# Nanobody mutations at the interface with a 4Fe-4S dicluster protein

The target is a 4Fe-4S dicluster domain-containing protein from Bacillota.

Target sequence: MDIKQEKPLTEKTEKPHPLSAMPKSKHIVVDTEACGGCLTCEFACSARHFEGVCNADYSAIQIGADMLDYHFDAAVCRQCRSASCVAVCKKGALKFDEHTGARYVDKELCIGCGLCVKACPFSDEKNPLIRRVRIGKKQVIVKCDLCHGFEDGPLCIKICPKQAVSLK

Starting nanobody, numbered sequentially along the chain: EVQLVESGGGLVQAGGSLRLSCAASGFTSSIYGMYWYRQAPGKEREWVAAIPITGIPQYADSVKGRFTISRDNSKNTVYLQMNSLKPEDTAVYYCNVEEYTKSQDEIDYWGQGTQVTVSS

In silico complex, binder last:
């Protein structure tokens, strides 16, 4: 008997949703009616992911203002099922974390080329969900990863004084 | 009211081709993702292909090089061109559409399915 032929079978139904094999992920959502524009979420995101540096440009979540209505806009990655950024990455640096559902950038594999930035259908200069940012001498891809490396989950949700940030 | 209408299924000999269509109507917001899934007798539904509104088409390994997904955004219609069909492609094919709302919710809609049968 060939032992390799008796390896455990891959269970296609381990997730209890037989209607979809391309799973939906939760993503960060900002209640723009509740948001006060303080930018605490941006500085928390920057500090967590970039060794304590508080620079809004390093934040994956970006808050903009609508001066006419006193409303704030939010740009943050939607963790898409059909993630174009993952598909276009030639270095395999964009990965999927099964625990959080995040499509995240592996900093050790990423070369900063920006193909993923160009590929995102929701992201542009007015609505920057994914960006290429110079940090020191490197080009770094900044994109929400649901804080996948942190056991306490997304910091932007915990720190928002208006409780305007949630996971949907 | 949102409606999805699949068409183009049928019986075809192995090696043949079929083109499936799914017309989506009744949406009040932008359609983001359009997908094809299939379910063979006695098996679970599996993903076949995806095309986001302005992204790169993606395919399951079992159909790469044989199937092509495309969309016509002016008609909110997604197509699946199936070439070099094999008996194992026999299944009910389902259209799945993802709507992006103002509240940043993603809502899924499913078609009723169209039968594809590939005879040897």
């Amino acid at each position: 008997m060939d032992i390799k032929q008796e390896k455990p079978l891959t269970e296609k139904t381990e997730k209890p949703h037989p209607l979809s094999a391309m799973p939906k992920s939760k993503h960060i959502v900002v209640d723009t009616e509740a948001c006060g524009g303080c930018l605490t979420c941006e500085f928390a995101c920057s500090a967590r992911h970039f060794e304590g540096v508080c620079n809004a440009d390093y934040s994956a979540i970006q808050i903009g203002a609508d001066m006419l209505d006193y409303h704030f806009d939010a740009a943050v990655c939607r963790q898409c099922r059909s993630a174009s950024c993952v598909a276009v990455c030639k270095k395999g640096a964009l990965k999927f974390d099964e625990h959080t559902g995040a499509r995240y950038v592996d900093k050790e594999l990423c070369i900063g080329c920006g193909l993923c930035v160009k590929a995102c259908p929701f992201s542009d200069e007015k609505n920057p969900l994914i960006r290429r940012v110079r940090i020191g001498k490197k080009q770094v891809i900044v994109k929400c990863d649901l804080c996948h490396g942190f056991e306490d989950g997304p910091l932007c949700i915990k720190i928002c004084p208006k409780q305007a940030v949630s996971l949907k | 009211e949102v409606q999805l209408v699949e068409s183009g299924g049928g019986l075809v000999q192995a090696g043949g081709s079929l083109r499936l269509s799914c017309a989506a109507s009744g949406f009040t917001s932008s359609i983001y993702g359009m997908y094809w899934y299939r379910q063979a007798p006695g098996k679970e539904r599996e993903w076949v292909a995806a095309i986001p509104i302005t992204g790169i088409p993606q395919y399951a390994d079992s159909v790469k090089g044989r199937f092509t997904i495309s969309r016509d955004n002016s008609k909110n219609t997604v197509y699946l061109q199936m070439n070099s069909l094999k008996p194992e492609d026999t299944a009910v094919y389902y259209c799945n559409v993802e709507e992006y709302t103002k509240s940043q919710d993603e809502i899924d809609y499913w078609g009723q399915g169209t039968q594809v049968t590939v005879s040897s």

All structures and binding changes described here come from a model's predictions for each variant, not from experiment.

## Contacts from CDR1, CDR2 and CDR3

The first mutant combines Y35F, G55D and Q104N, and its predicted affinity decreases sharply. In the starting binder, Y35 lies against target R81 and S82 and hydrogen-bonds to the serine, G55 grazes target S84, and Q104 rests on target V29. Phenylalanine lacks the hydroxyl for that bond, and aspartate adds charge where there was no side chain. Either could be costly, but the model cannot place this mutant reliably.

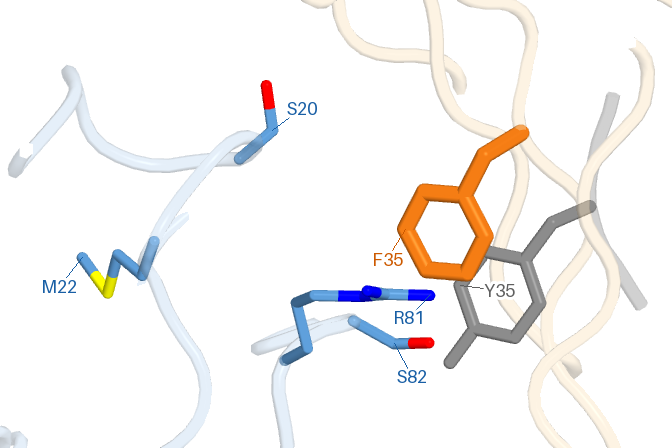
Y35F beside target R81 and S82, with the old side chain in gray, the new one in orange and target residues in blue. Throughout, dashed lines are the polar contacts of just the one model drawn; the text counts only contacts that most of the models share.

Together, T54K and E106R are predicted to boost binding. Binder T54 only brushed target A119 and P121, whereas the longer lysine lies against P121. Binder E106 offered just a backbone hydrogen bond to target K24. In the adjusted pose, R106 contacts target H27 and hydrogen-bonds to it and to the backbone of S25, R78 and Q79, as suits a long side chain rich in donors. Both mutations are carried forward in the best design so far.

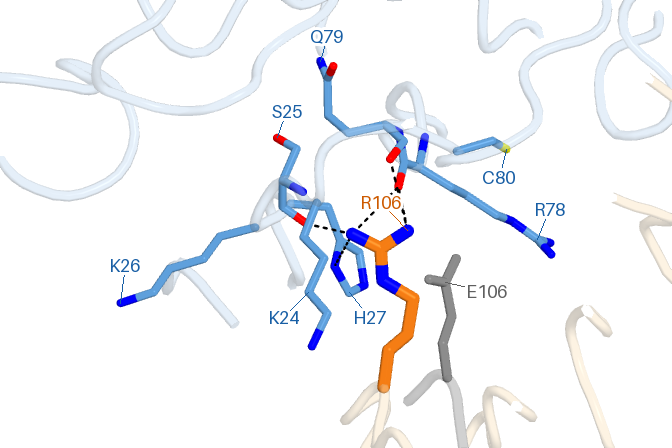
E106R among target S25, H27, R78 and Q79.

Adding I31N and G33L is expected to hurt considerably. Neither binder position had a stable contact before. Now N31 hydrogen-bonds to target R78 and touches F122, while L33 meets target C80, P121 and F122. The binder moves, however, and its Y32, Q58 and S103 lose contacts with target F122, M22 and K168, respectively. These losses may outweigh the gains.

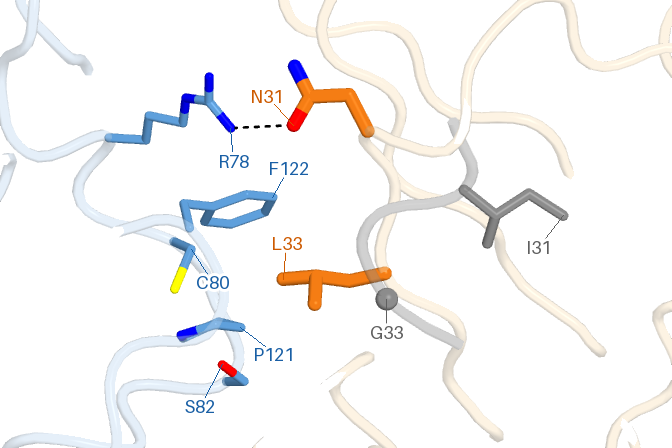
G33L and I31N near target R78, C80, P121 and F122, with the old binder superimposed on the new pose.

With N96Q and Q104Y, predicted affinity falls steeply. In the best design so far, binder N96 hydrogen-bonds to target R81, and Q104 sits against target V29 with its backbone bonded to H27. Both replacements are larger and might fit poorly, but no dependable pose emerges to show this.

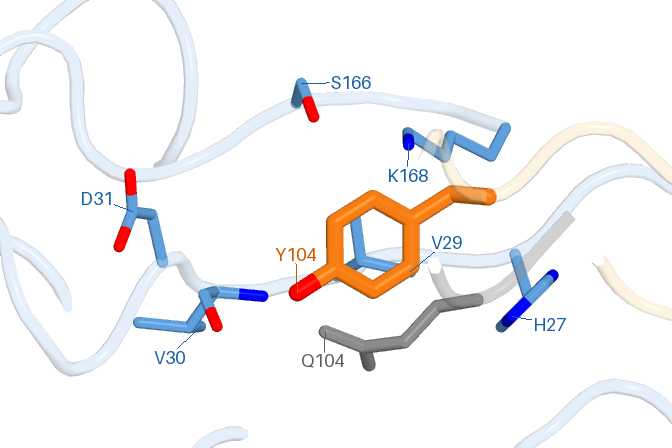
Q104Y near target H27 and V29, with the mutant overlaid on the earlier design's pose.

## Around the target's R81–S84 segment

The combination of I31N, P52D and K102R leaves predicted affinity essentially unchanged. Binder P52 rested on target S82, and D52 instead hydrogen-bonds to S84. N31 only skims target F122, while position 102 makes no lasting contact as either residue. As the binder resettles, its Y35 and K54 gain bonds to the target backbone, but its Q58 loses close contact with S82. The changes appear to cancel, and none is kept.

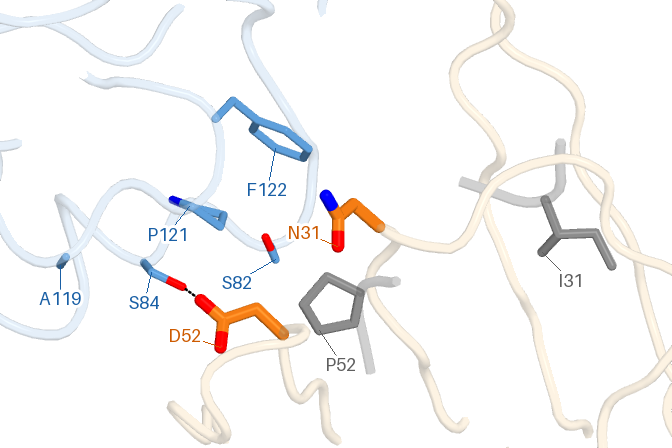
P52D and I31N with target S82, S84, P121 and F122.

G55Q with D105L is predicted to diminish binding greatly. Binder Q55 gains packing and a backbone hydrogen bond at target S84, which glycine hardly reached. L105 still touches target K168 but cannot form the salt bridge that aspartate made. Binder S103 also loses its bond to K168, and R106 its packing against target H27. Uncompensated charge on K168 is a plausible cause, although both mutations may contribute.

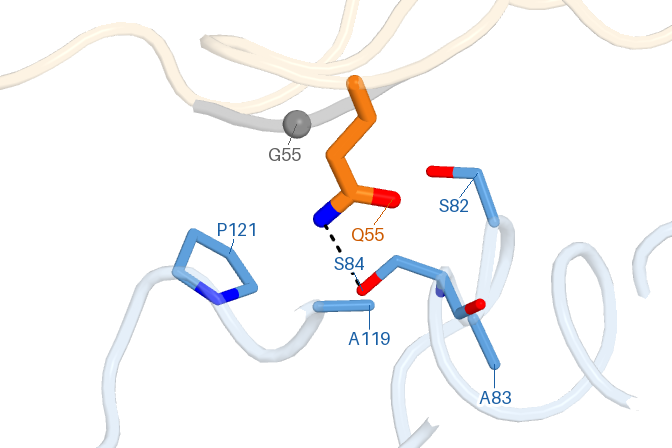
G55Q beside target S82, A83 and S84.

Predicted affinity also drops markedly for Y35M with Y100H. Binder Y35 covered both R81 and S82 of the target, but methionine retains only S82. H100 reaches target R78, C80 and F122, where the tyrosine merely grazed H27. In the altered pose, binder K54 leaves target P121 and binder Q58 leaves S82. A flexible methionine may support this region less well than a flat ring.

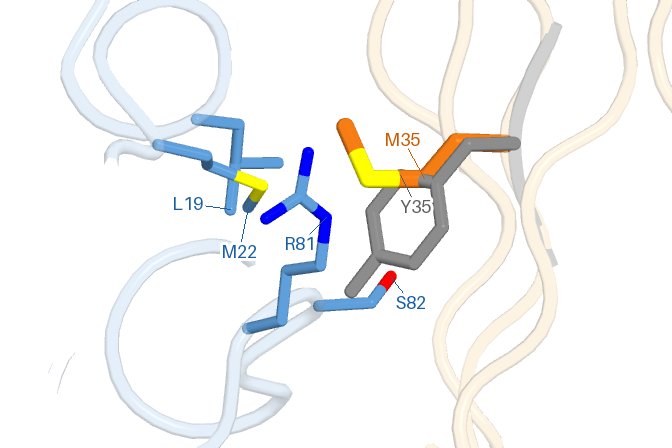
Y35M near target R81 and S82, with the old binder superimposed on the new pose.

The Y35N and Q58D mutant is expected to bind far more weakly. It removes the binder's ring from target R81 and S82, and it shortens Q58, which touched target M22, S82 and A87 and hydrogen-bonded to the backbone of S82 and A83. Aspartate cannot donate hydrogen bonds as a glutamine amide does. The model finds no convincing arrangement, so this explanation remains tentative.

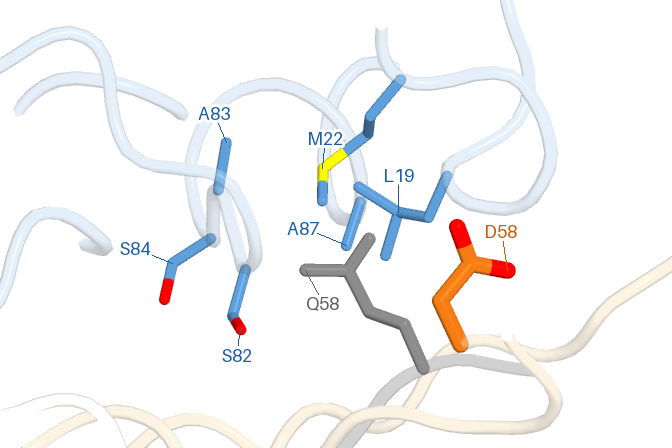
Q58D near target M22, S82, A83 and A87.

Combining Q58L, N96E and R106E causes a large decrease in predicted affinity. Leucine has no polar group to replace the bonds of binder Q58, and E106 gives up the donors that arginine directed at target S25, H27, R78 and Q79. E96 could in principle pair with target R81, the partner of N96, but the complex is too uncertain to tell.

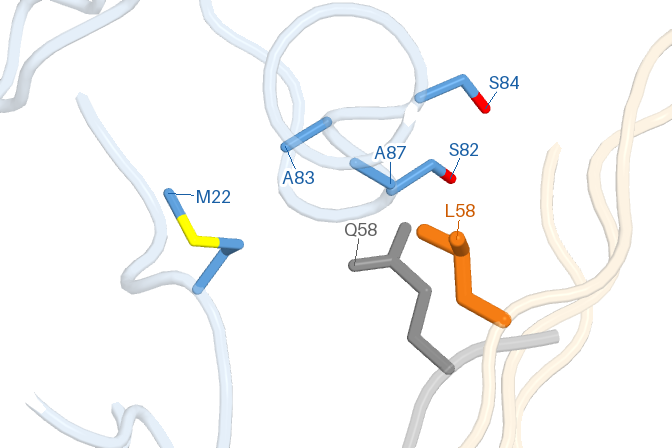
Q58L near target M22, S82, A83 and A87.

Y35E, P52T and D108E together are expected to hurt. Binder E35 adds a salt bridge to target R81 and hydrogen-bonds to S82, while T52 exchanges proline's contact with S82 for packing and a hydrogen bond at S84. E108 preserves the aspartate's salt bridges with target K24 and R81. The binder shifts and its Q58 loses hold of S82, a cost that the extra charge pairing apparently does not repay.

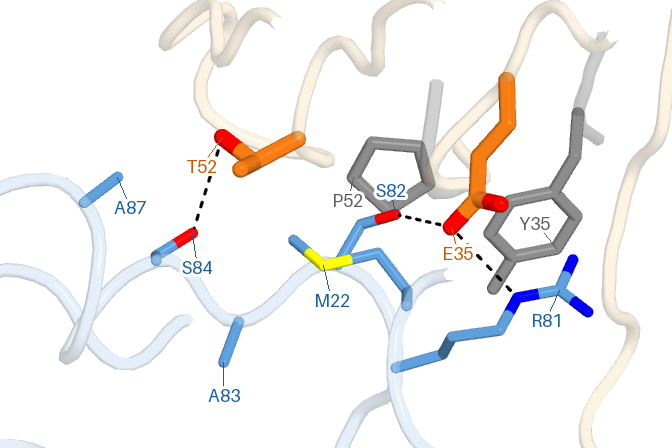
Y35E and P52T beside target R81, S82 and S84.

## CDR3 and the target's strands

With G33L, K102R and Q104N, predicted affinity increases. Binder L33 fills space against target C80, S82 and F122 that glycine left unused. Unlike the unengaged lysine, R102 lies on target H71 and forms salt bridges with D66, D69 and D73, an acidic patch well suited to its broad, charged tip. N104 gives up glutamine's contact with target V29, keeps the backbone bond to H27, and adds hydrogen bonds to R78 and the I28 backbone.

The binder repositions, and its R106 loses the bond to target S25, among other changes. Each of these mutations appeared earlier in a mutant predicted to be no better or much worse, so their value seems to depend on their companions. All three are carried forward in the best design so far.

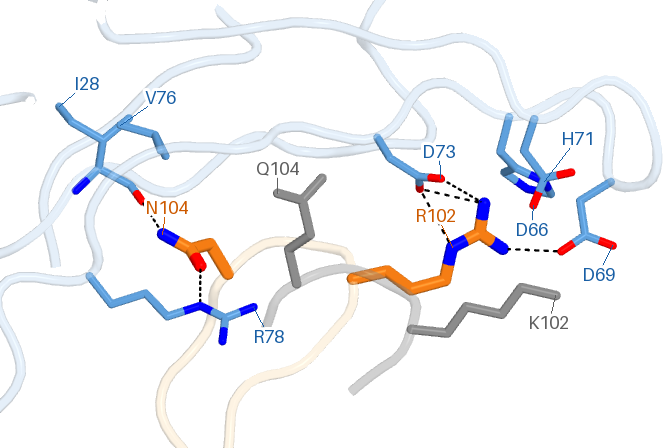
Q104N and K102R with target I28, D66, D69, H71, D73 and R78, the old binder superimposed on the new pose.

Introducing Q58H, N96D and S103F is predicted to diminish binding. Binder H58 touches target L19 and still hydrogen-bonds to S82, though no longer to its backbone. D96 turns the hydrogen bond with target R81 into a salt bridge. F103 meets target E33 and keeps the backbone pairing with V30, but lacks serine's side-chain bond there. Binder R102 also releases target D69, suggesting a poorer fit of the loop.

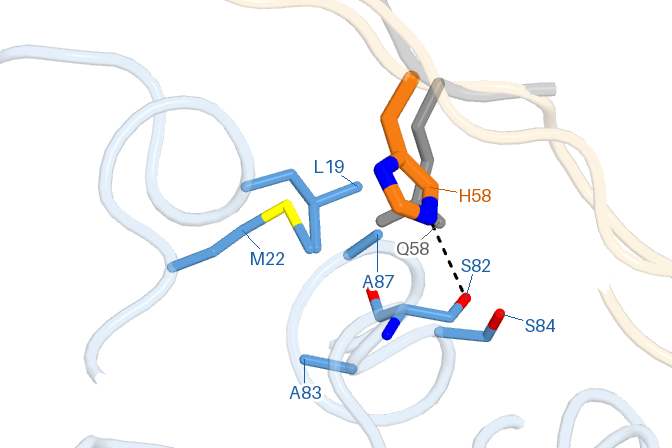
Q58H beside target L19, M22 and S82.

The N96S and N104K pair is expected to hurt severely. Binder S96 still hydrogen-bonds to target R81. K104 lies against target V29 but loses asparagine's bonds to I28 and R78, and its positive charge may be unwelcome near that arginine. Binder R102 loses target D73, and binder S103 its backbone pairing with V30. The contacts point toward position 104, although the mutations are not tested separately.

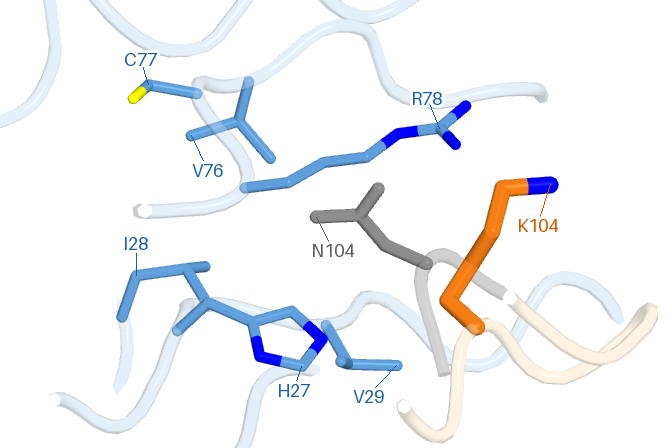
N104K near target H27, I28, V29 and R78.

## The surface around target R78 and F122

For Y59A, E98P and Y100W, predicted affinity decreases greatly. Binder position 59 stays marginal, and W100 contacts target R78 and F122 as tyrosine did. Binder E98, however, lay against target C80 and R81, holding the arginine through a salt bridge and a backbone hydrogen bond, and proline keeps none of this. As the pose changes, binder Y37 loses its bond to R81 and Y35 leaves target S82. Removing the glutamate is the likeliest cause.

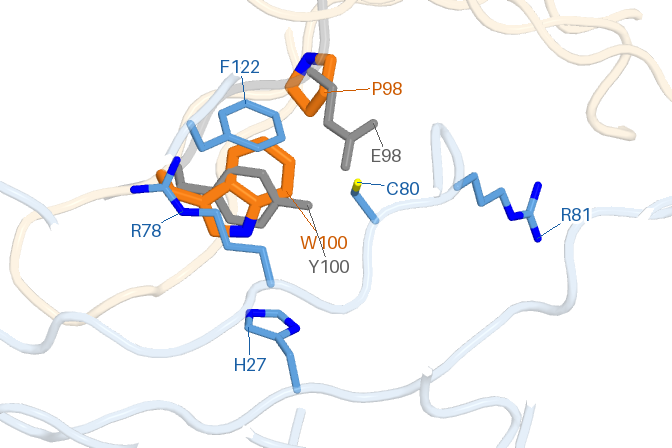
Y100W and E98P near target R78, C80, R81 and F122.

The mutant carrying Y32L, Y59W and Y100G is predicted to bind less well. Binder L32 keeps target F122 but not P121, and G100 scarcely reaches R78, leaving tyrosine's contact with F122 behind. W59 finds target L9, where the tyrosine only brushed L19. The binder moves, and its L33 and W47 lose target C80 and M22, respectively. The two lost rings probably covered this surface better.

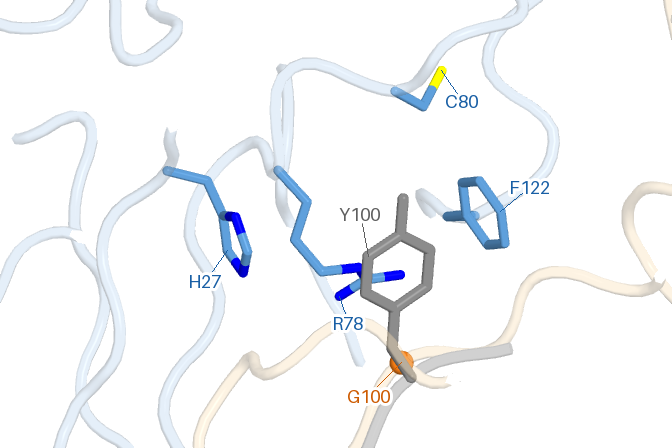
Y100G near target R78 and F122.

I56L with Y100W lowers predicted affinity. Binder position 56 has no persistent contact before or after, and W100 adds target H27 to the tyrosine's partners, R78 and F122. Yet binder Y35 separates from target S82, and binder W47 from M22. Y35 lost S82 in the other W100 mutant too, so the larger ring may disturb how the binder sits.

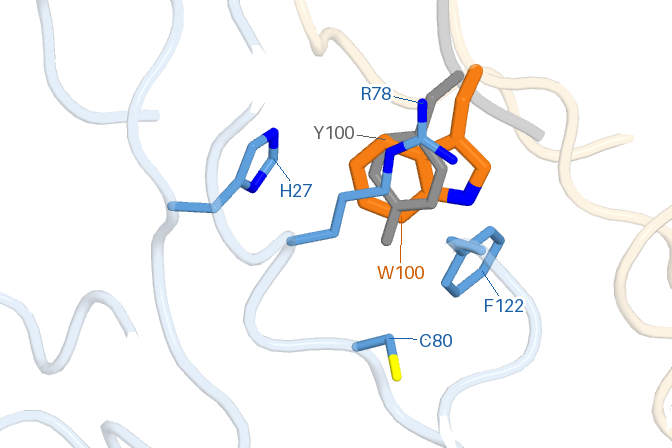
Y100W beside target H27, R78 and F122.

## What the target wants from a binder

The best design overall carries G33L, T54K, K102R, Q104N and E106R. It has a confidently modelled interface and is predicted to bind far better than the starting nanobody.

Final sequence: EVQLVESGGGLVQAGGSLRLSCAASGFTSSIYLMYWYRQAPGKEREWVAAIPIKGIPQYADSVKGRFTISRDNSKNTVYLQMNSLKPEDTAVYYCNVEEYTRSNDRIDYWGQGTQVTVSS

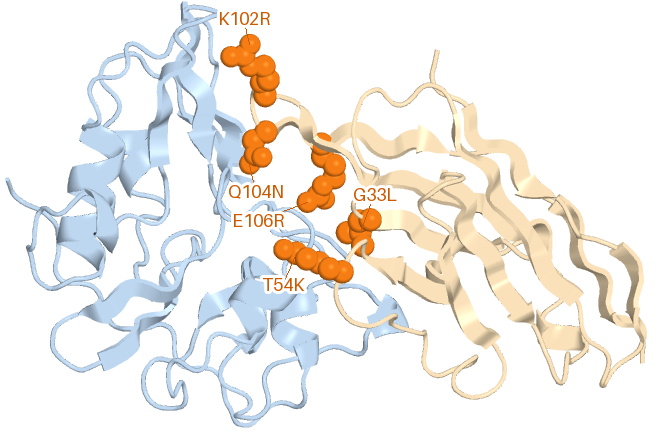
The whole final complex, with the target in pale blue, the binder in pale orange and side chains that differ from the start as orange spheres.

The predictions favor a binder that surrounds target R81 with acidic side chains at 98 and 108 and hydrogen-bonding ones at 37 and 96. Beside it, target S82 is best served by binder Y35 and Q58. Every mutant that replaces Y35, Q58 or N96 has lower predicted affinity, though always in company with other mutations.

The nonpolar patch of target C80, P121 and F122 suits binder Y32, L33, P52 and Y100, with K54 reaching the nearby backbone. Binder W47 covers target L19 and M22. Along CDR3, the predictions favor arginine at 102 for the acidic patch, small polar residues at 103 and 104 for target V30, I28 and R78, aspartate at 105 for K168, and arginine at 106 for H27 and the R78–Q79 backbone.

They argue against removing the acid at 98 or 105, enlarging 103 or 104, replacing the tyrosine at 100, and adding contacts at the expense of those around target R81 and S82.